Minibinder variants against a CBS domain-containing protein

Target, a CBS domain-containing protein: MNSVNQIMSKNVACVSSSQSIQEAAQLMSQHNVGSIPVVDNSQMKGIITDRDITLRTTAEGRESNTKVSDVMTSHVVSGSPDMSYEEASQMMAQNQIRRLPIVENGQLAGMVALGDLSVNQLSNDSAGSALSNISDQHK

Starting minibinder, 65 residues: SFDFDDFADFSSDDVLDRAAELFREALRSGEASRFSRRTLRKLLRQLFERGRYRIYVYVYAYLNQ

Here is the predicted structure of the unmutated complex.
């Protein structure tokens, strides 16, 4: 059984809860992502998103030095490293998220992107091409 | 040569998305200063109003550094 530990990104850009939304925005720009995990002392605390930043700065007039903890999403949907690809895909679909933080013992272990699961499903579709050859044998 | 400040009003989604793409390219190449701050503030408002949150954050990050 293939687990998300095999495909997750382990070099994950993070911010602390006391860092600014400006710093989070810079990381989003640098890494071409729309969300950044919030981690304090190795412990996963939340997620800050491009939507959080956009709405808080424009709609509420918050300054760029606003703390990440003031705007972040604290209820984090996360997976475990031993979670299967199918379980991860289902969780991401159910929660309408494109990036799933992987947490072990409260610590951020990695990040799985929906595109990473799709690419690995295409690799399994190469094995599925072998299954098609088996089907051709039964013709 | 294209002048980035010629995007005066971002009047259509096509113009907005073209300006946003040029800004992303300028960020990657270190040429984002070719956009004036006045133009980038207009862009920022339009990106918010038309729901382009990811690129909004990239413009926001540049303006506030």
């Amino acid at each position: 059984m293939n687990s998300v530990n095999q495909i997750m990104s382990k070099n994950v850009a993070c911010v602390s809860s006391s860092q600014s939304i400006q710093e989070a925005a810079q990381l989003m720009s640098q890494h071409n992502v729309g969300s950044i995990p919030v981690v304090d002392n190795s412990q996963m605390k939340g997620i800050i998103t491009d939507r959080d930043i956009t709405l808080r700065t424009t709609a509420e007039g918050r300054e760029s030095n606003t703390k990440v903890s003031d705007v972040m999403t604290s209820h984090v949907v996360s997976g475990s490293p031993d979670m299967s690809y199918e379980e991860a895909s289902q969780m991401m679909a159910q929660n309408q998220i494109r990036r799933l933080p992987i947490v072990e013992n409260g610590q951020l272990a990695g990040m799985v992107a929906l595109g990473d699961l799709s690419v690995n499903q295409l690799s399994n579709d190469s094995a599925g091409s072998a299954l098609s050859n088996i089907s051709d044998q039964h013709k | 040569s294209f002048d980035f400040d010629d995007f005066a009003d971002f009047s259509s989604d096509d113009v907005l998305d073209r300006a946003a793409e040029l800004f992303r390219e300028a960020l990657r190449s270190g040429e984002a200063s070719r956009f004036s701050r006045r133009t980038l503030r207009k862009l920022l408002r339009q990106l918010f109003e038309r729901g382009r949150y990811r690129i909004y954050v990239y413009v926001y990050a540049y303006l506030n550094q």

The site was largely helical. One side was formed by target Q22, A25, Q26, M28 and S29, followed by a loop carrying N32 and V33. The other included target D50, R51, I53, T54, T57 and T58, with S64 in a loop nearby. The starting binder met this surface mainly through its third helix, using Y53, R54, Y56, V57, Y58, Y60, A61 and N64, with support from F48 in its second helix and R24 in its first.

All structures and binding outcomes here were computed, and none was measured. Each round mutated the parent, meaning the best design up to that point, and was judged against it.

Round 1 tested A61V, and predicted affinity fell sharply. Binder A61 had sat against target A25 and Q26, with a backbone hydrogen bond to Q22, whereas the valine variant could not be placed reliably on the target. A branched side chain was probably too bulky where the two helices came close.

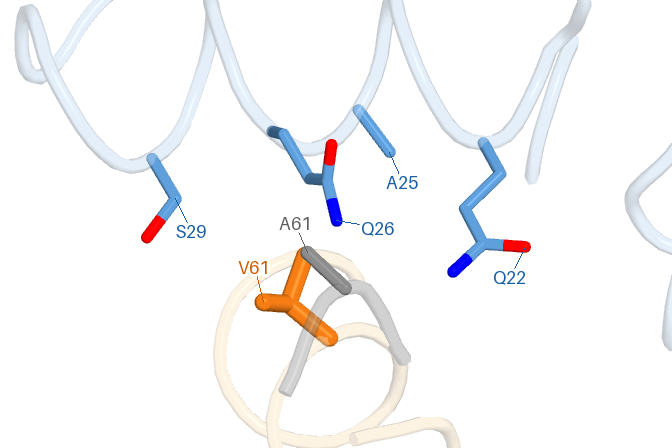
A61V beside target Q22, A25, Q26 and S29, with the old side chain gray, the new one orange and target residues blue. Here and below, any dashes link polar atoms that lie close in one sampled model; some don't hold up in repeat predictions, and the text doesn't count them.

Round 2 made Y56L, and the modelled interface deteriorated badly. The binder's tyrosine had rested on target T54 and formed hydrogen bonds to T57 and T58. With leucine, no dependable complex emerged. Its side chain cannot form hydrogen bonds, which suggested that these threonines needed a polar partner.

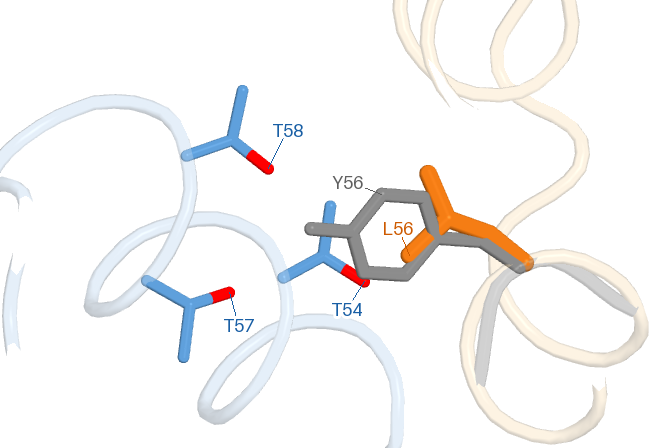
Y56L near target T54, T57 and T58.

In round 3, Y56L+N64Q gave much lower predicted affinity. Binder N64, at the end of the third helix, had touched target S64. Lengthening it to glutamine did not rescue the leucine variant, whose placement remained uncertain. Since Y56L was so damaging alone, little could be learned about N64Q.

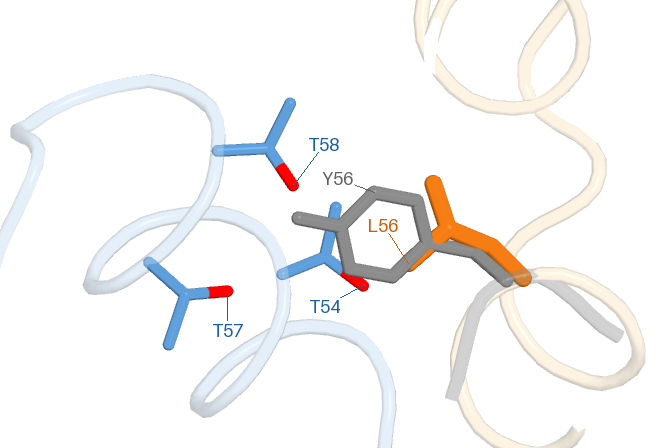
The Y56L mutation of this pair, with target T54, T57 and T58.

Round 4 combined Y60L+A61L, and the variant was predicted to bind far more weakly. Binder Y60 had lain across target I53, T57 and S64 and hydrogen-bonded to the S64 backbone. The variant had no well-defined binding position. Crowding at binder position 61 would agree with round 1, but losing the neighbouring aromatic ring may also have mattered.

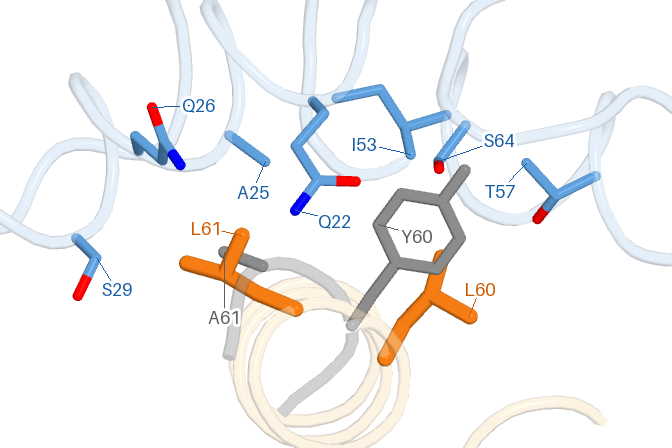
Y60L+A61L among target Q22, A25, Q26, I53, T57 and S64.

Round 5 tested Y56H, and predicted affinity rose. Where tyrosine had hydrogen-bonded to target T57 and T58, histidine bonded to T54 and T58 and packed against both. Binder Y60 also gained contact with target A25. The smaller ring seemed to fit the threonines more closely while supplying the polar atoms that leucine lacked. Y56H was carried forward.

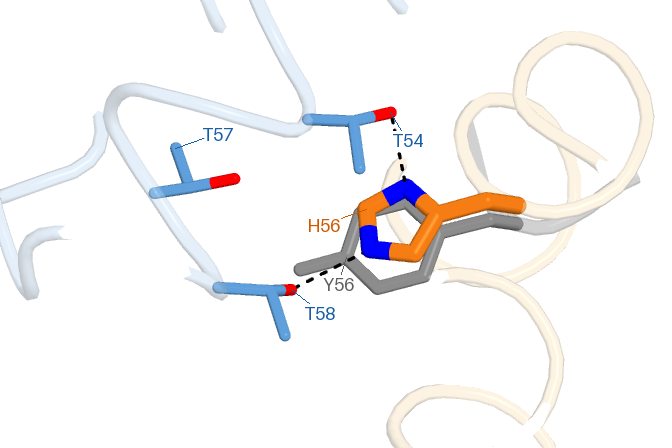
Y56H alongside target T54, T57 and T58.

Round 6 made R54L, and predicted affinity fell. In the parent, binder R54 touched target V33 and made a backbone hydrogen bond to D50. Leucine kept that bond but leaned on D50 instead of V33, and binder Y58 lost both its contact with target M28 and its hydrogen bond to the V33 backbone. A hydrophobic group beside an acidic residue may have been a poor match that also unsettled Y58.

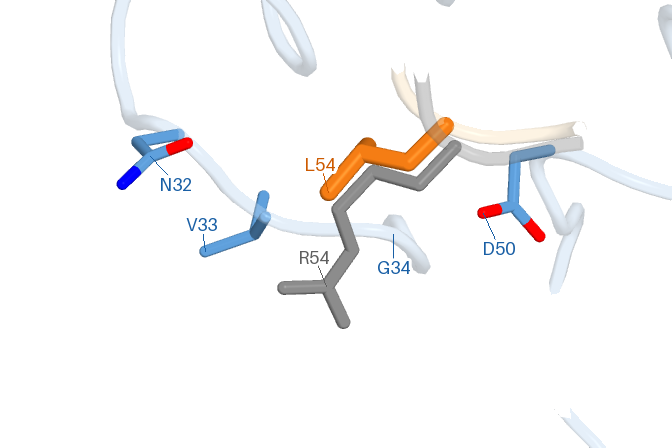
R54L with target N32, V33, G34 and D50.

With A19G+Y60F in round 7, predicted affinity was essentially unchanged. Binder position 19, in the first helix, had no consistent contact before or after. F60 covered target A25, I53, T57 and S64 just as tyrosine had, suggesting that the hydroxyl was dispensable, although binder N64 lost its backbone hydrogen bond to target Q22. The parent was retained.

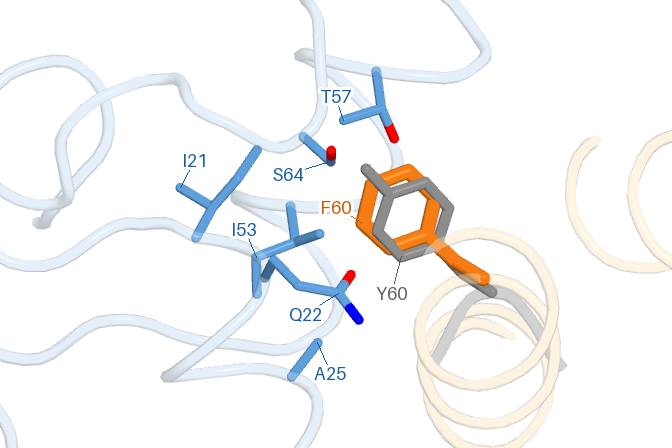
Y60F surrounded by target I21, Q22, A25, I53, T57 and S64.

Round 8 paired Y58K+Y60Q, and the modelled interface deteriorated severely. Binder Y58 had packed against target M28, S29 and N32, with hydrogen bonds to N32 and the V33 backbone, while binder Y60 covered the patch around target I53. With both rings exchanged for flexible polar chains, no convincing complex was found. Lost aromatic packing was a likely cause, though the two mutations could not be separated.

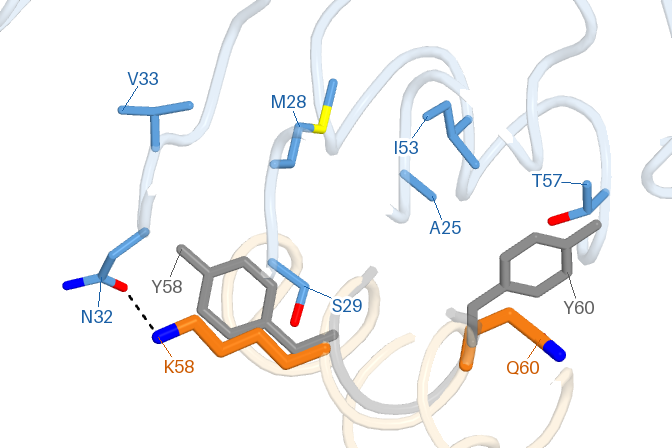
Y58K+Y60Q with target A25, M28, S29, N32, V33, I53 and T57.

Round 9 applied A61V to the parent carrying H56, and predicted affinity was lower. This time valine stayed against target A25 and Q26, as alanine had. However, binder V57 lost contact with target I53, and binder Y58 lost its packing against target M28 and N32. The extra bulk appeared to prop the helix away from the target at its neighbours' expense.

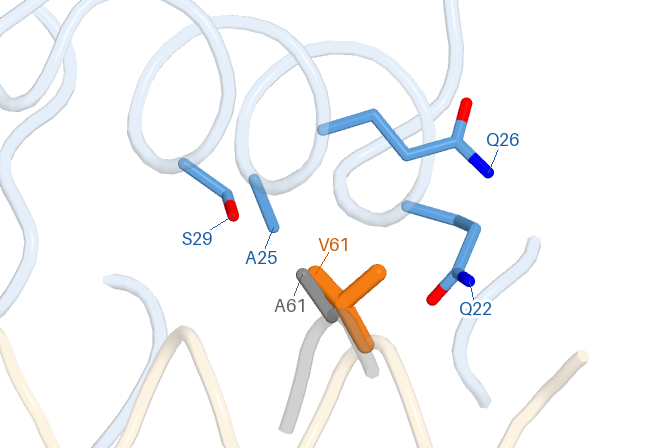
A61V facing target Q22, A25, Q26 and S29.

Round 10 tested L44T, and predicted affinity held about level. Binder L44, in the second helix, had only grazed target T58, and threonine made fuller contact with it. That peripheral contact brought no evident benefit, and the mutation was not kept.

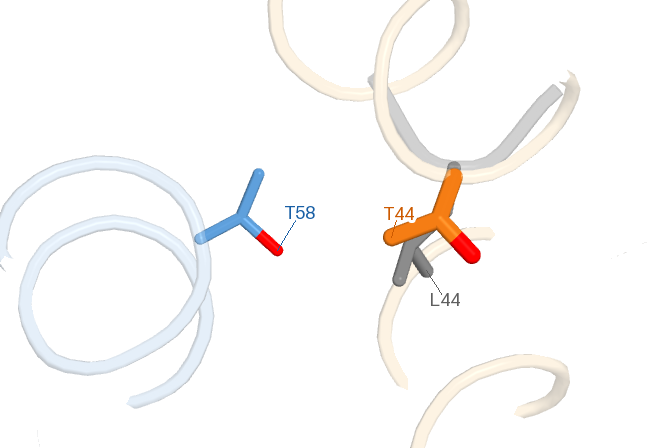
L44T next to target T58.

In round 11, R24L+A61M was predicted to bind much more weakly. Binder R24 had hydrogen-bonded to target N32 in the starting design but had no stable contact in this parent, while binder A61 still sat against target A25 and Q26. The variant could not be positioned with confidence. Methionine at the tight position 61 was the likelier cause, given the valine results, but it was not tested alone.

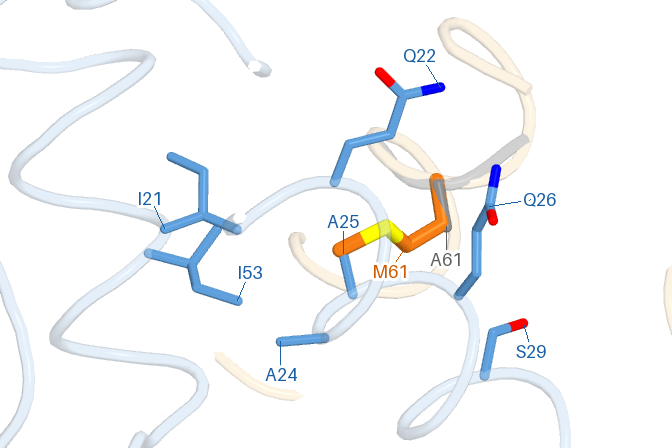
A61M near target Q22, A25, Q26 and S29, with the variant superimposed on the parent's pose.

Round 12 made L44P+N64D, and predicted affinity fell steeply. Binder L44 had only brushed target T58, whereas binder N64 packed against target Q22 and made a backbone hydrogen bond to it. No reliable arrangement was obtained for the variant. Proline could have disrupted the second helix, and aspartate put a charge where a neutral amide had been, so either might have been responsible.

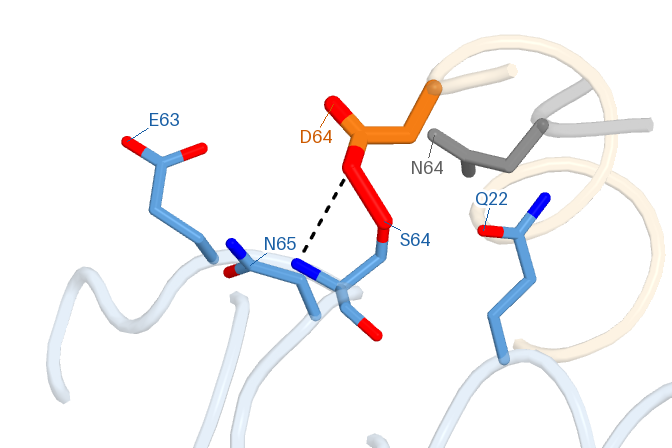
N64D near target Q22, E63, S64 and N65.

Round 13 combined F48V+Y53H, and predicted affinity was far lower. Both smaller residues kept their predecessors' partners: target T54, T58 and A59 for V48, and target D50, R51 and T54 for H53, which added a backbone hydrogen bond to T54. Further along, binder Y58 lost its contact with target M28 and its bond to the V33 backbone. The larger rings may have helped seat the whole binder, though their separate shares were unknown.

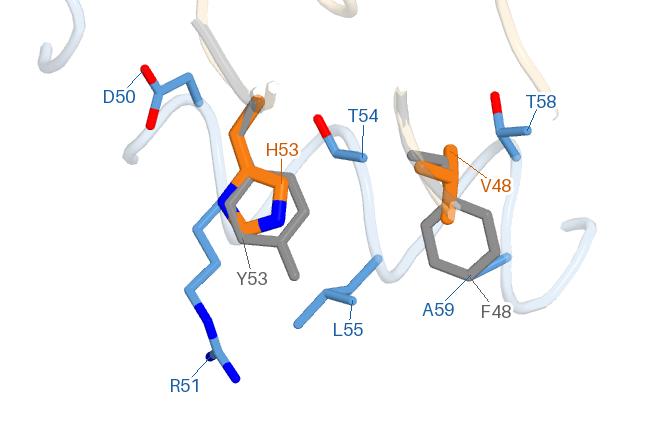
F48V+Y53H with target D50, R51, T54, L55, T58 and A59.

Round 14 paired Q46R+Y60F, and the modelled interface improved. Binder position 46, in the second helix, made no lasting contact as either residue. F60 retained the tyrosine's packing against target A25, I53, T57 and S64, and binder F48 newly reached target L55. Y60F had been neutral alongside A19G, so either Q46R helped indirectly or A19G had masked a benefit; the contacts did not settle this. Both mutations entered the parent.

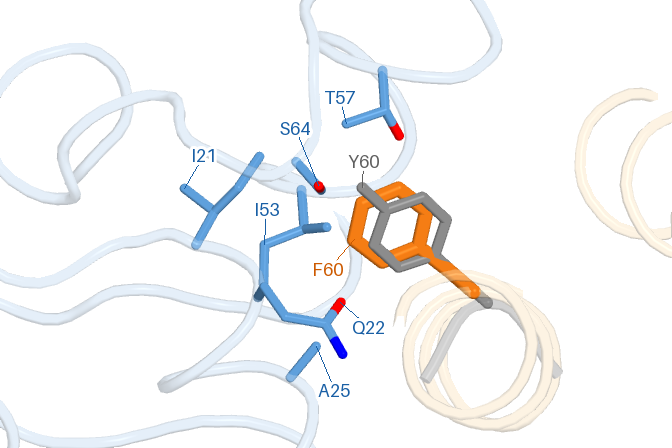
The Y60F mutation of this pair, with target I21, Q22, A25, I53, T57 and S64.

Round 15 tested R24Y, with little change in predicted affinity. The binder's arginine had lacked a regular partner, and tyrosine just reached target N32. Binder R54 also gained a hydrogen bond to the N32 backbone, but these additions made no clear difference and the parent stayed as it was.

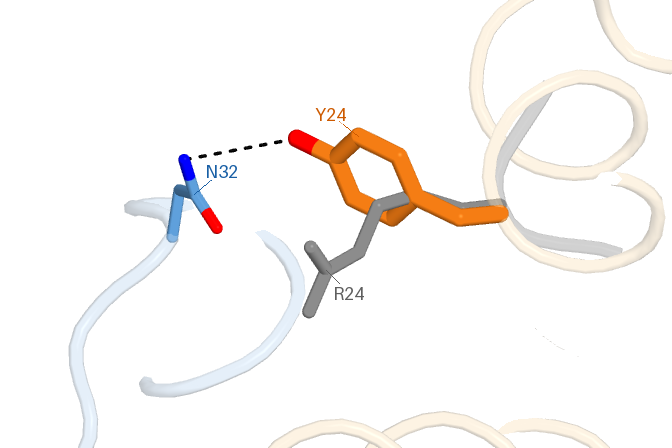
R24Y beside target N32.

In round 16, R24Y+R52N was predicted to bind more tightly. Unlike the parent's arginine, binder Y24 packed against target N32 and hydrogen-bonded to it. Binder position 52, in the loop before the third helix, had no persistent contact either way. Since R24Y alone had been neutral, R52N made the difference in this setting, perhaps by adjusting the loop or easing repulsion among the binder's arginines. Whether it would help without Y24 was not tested. Both were carried forward.

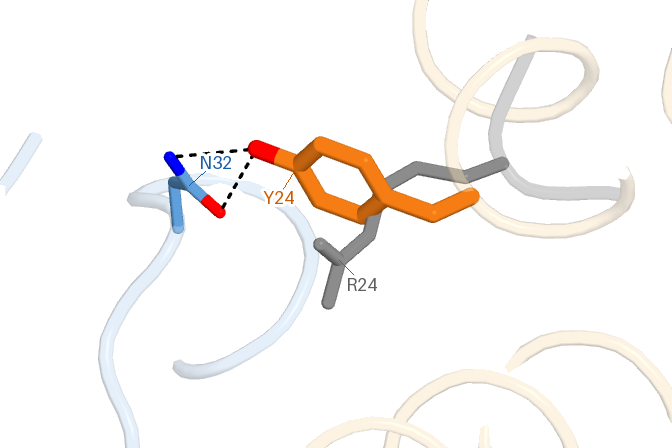
The R24Y mutation of this pair, with target N32.

Round 17 made Y53N, and predicted affinity fell by a wide margin. Binder Y53 had spread over target D50, R51 and T54 at the start of the third helix, and the asparagine variant found no trustworthy placement. A short amide presumably could not replace the broad face of the ring.

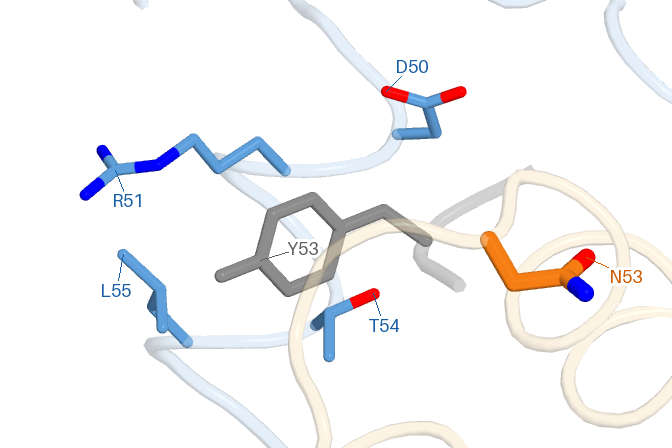
Y53N near target D50, R51, T54 and L55, with the variant superimposed on the parent's pose.

Round 18 combined H56Y+Q65I, and the modelled interface deteriorated greatly. Tyrosine still touched target T54 and bonded to T58, but lacked histidine's hydrogen bond to T54 and its packing against T58. The binder's terminal residue shifted from skimming target Q22 and Q26 to skimming E63 and S64. Binder Y58 also lost its packing against target N32 and its bond to the V33 backbone, and binder N64 lost its backbone bond to target Q22. A cost from H56Y would fit round 5, although Q65I may have contributed.

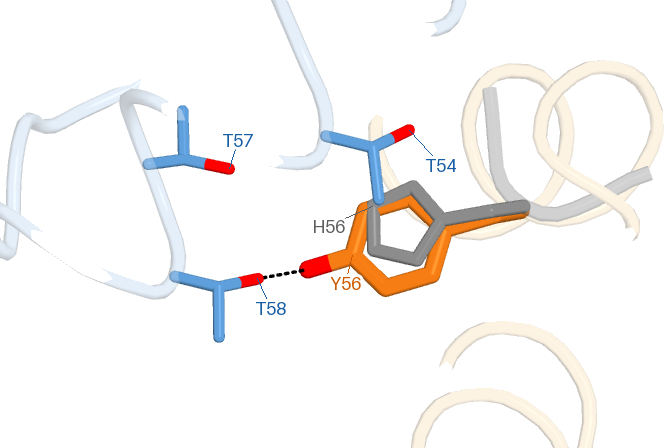
H56Y alongside target T54, T57 and T58.

The best design overall came from round 16. It carried R24Y+Q46R+R52N+Y56H+Y60F, its interface was modelled with confidence, and its predicted affinity was far higher than that of the starting binder.

Final sequence: SFDFDDFADFSSDDVLDRAAELFYEALRSGEASRFSRRTLRKLLRRLFERGNYRIHVYVFAYLNQ

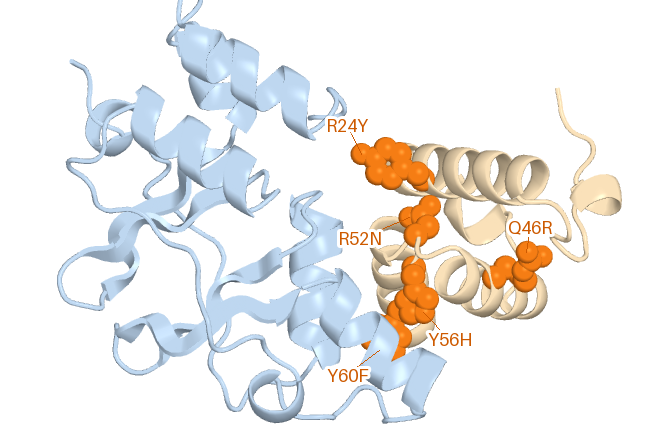
The whole final complex, with the target pale blue, the binder pale orange and side chains that differ from the start as orange spheres.

For this target, the predictions favored a closely seated helix, with binder positions 53, 56, 57, 58, 60 and 61 carrying the interface. They favored a large aromatic ring at 53 over target D50, R51 and T54, and another at 60 over target I21, A25, I53, T57 and S64, where phenylalanine sufficed. Position 56 did best with histidine, a compact polar ring able to hydrogen-bond to target T54 and T58, and position 61 with alanine, small enough to fit against target A25 and Q26. Binder Y58 joined packing to hydrogen bonding at the target's N32 and V33 loop, and lost contacts in several variants with lower predicted affinity. Binder V57, never varied, supplied a hydrophobic centre against target A25, M28 and I53.

Around that core, the favored design placed binder F48 against target T54, L55, T58 and A59, binder N64 against target Q22, and binder Y24, accompanied by N52, against target N32. The predictions argued against larger residues at binder position 61, leucine at 54 or 56, and a small polar residue at 53. Less certainly, because they were only tested in pairs, they also disfavored removing the rings at 48, 58 or 60, proline at 44 and aspartate at 64.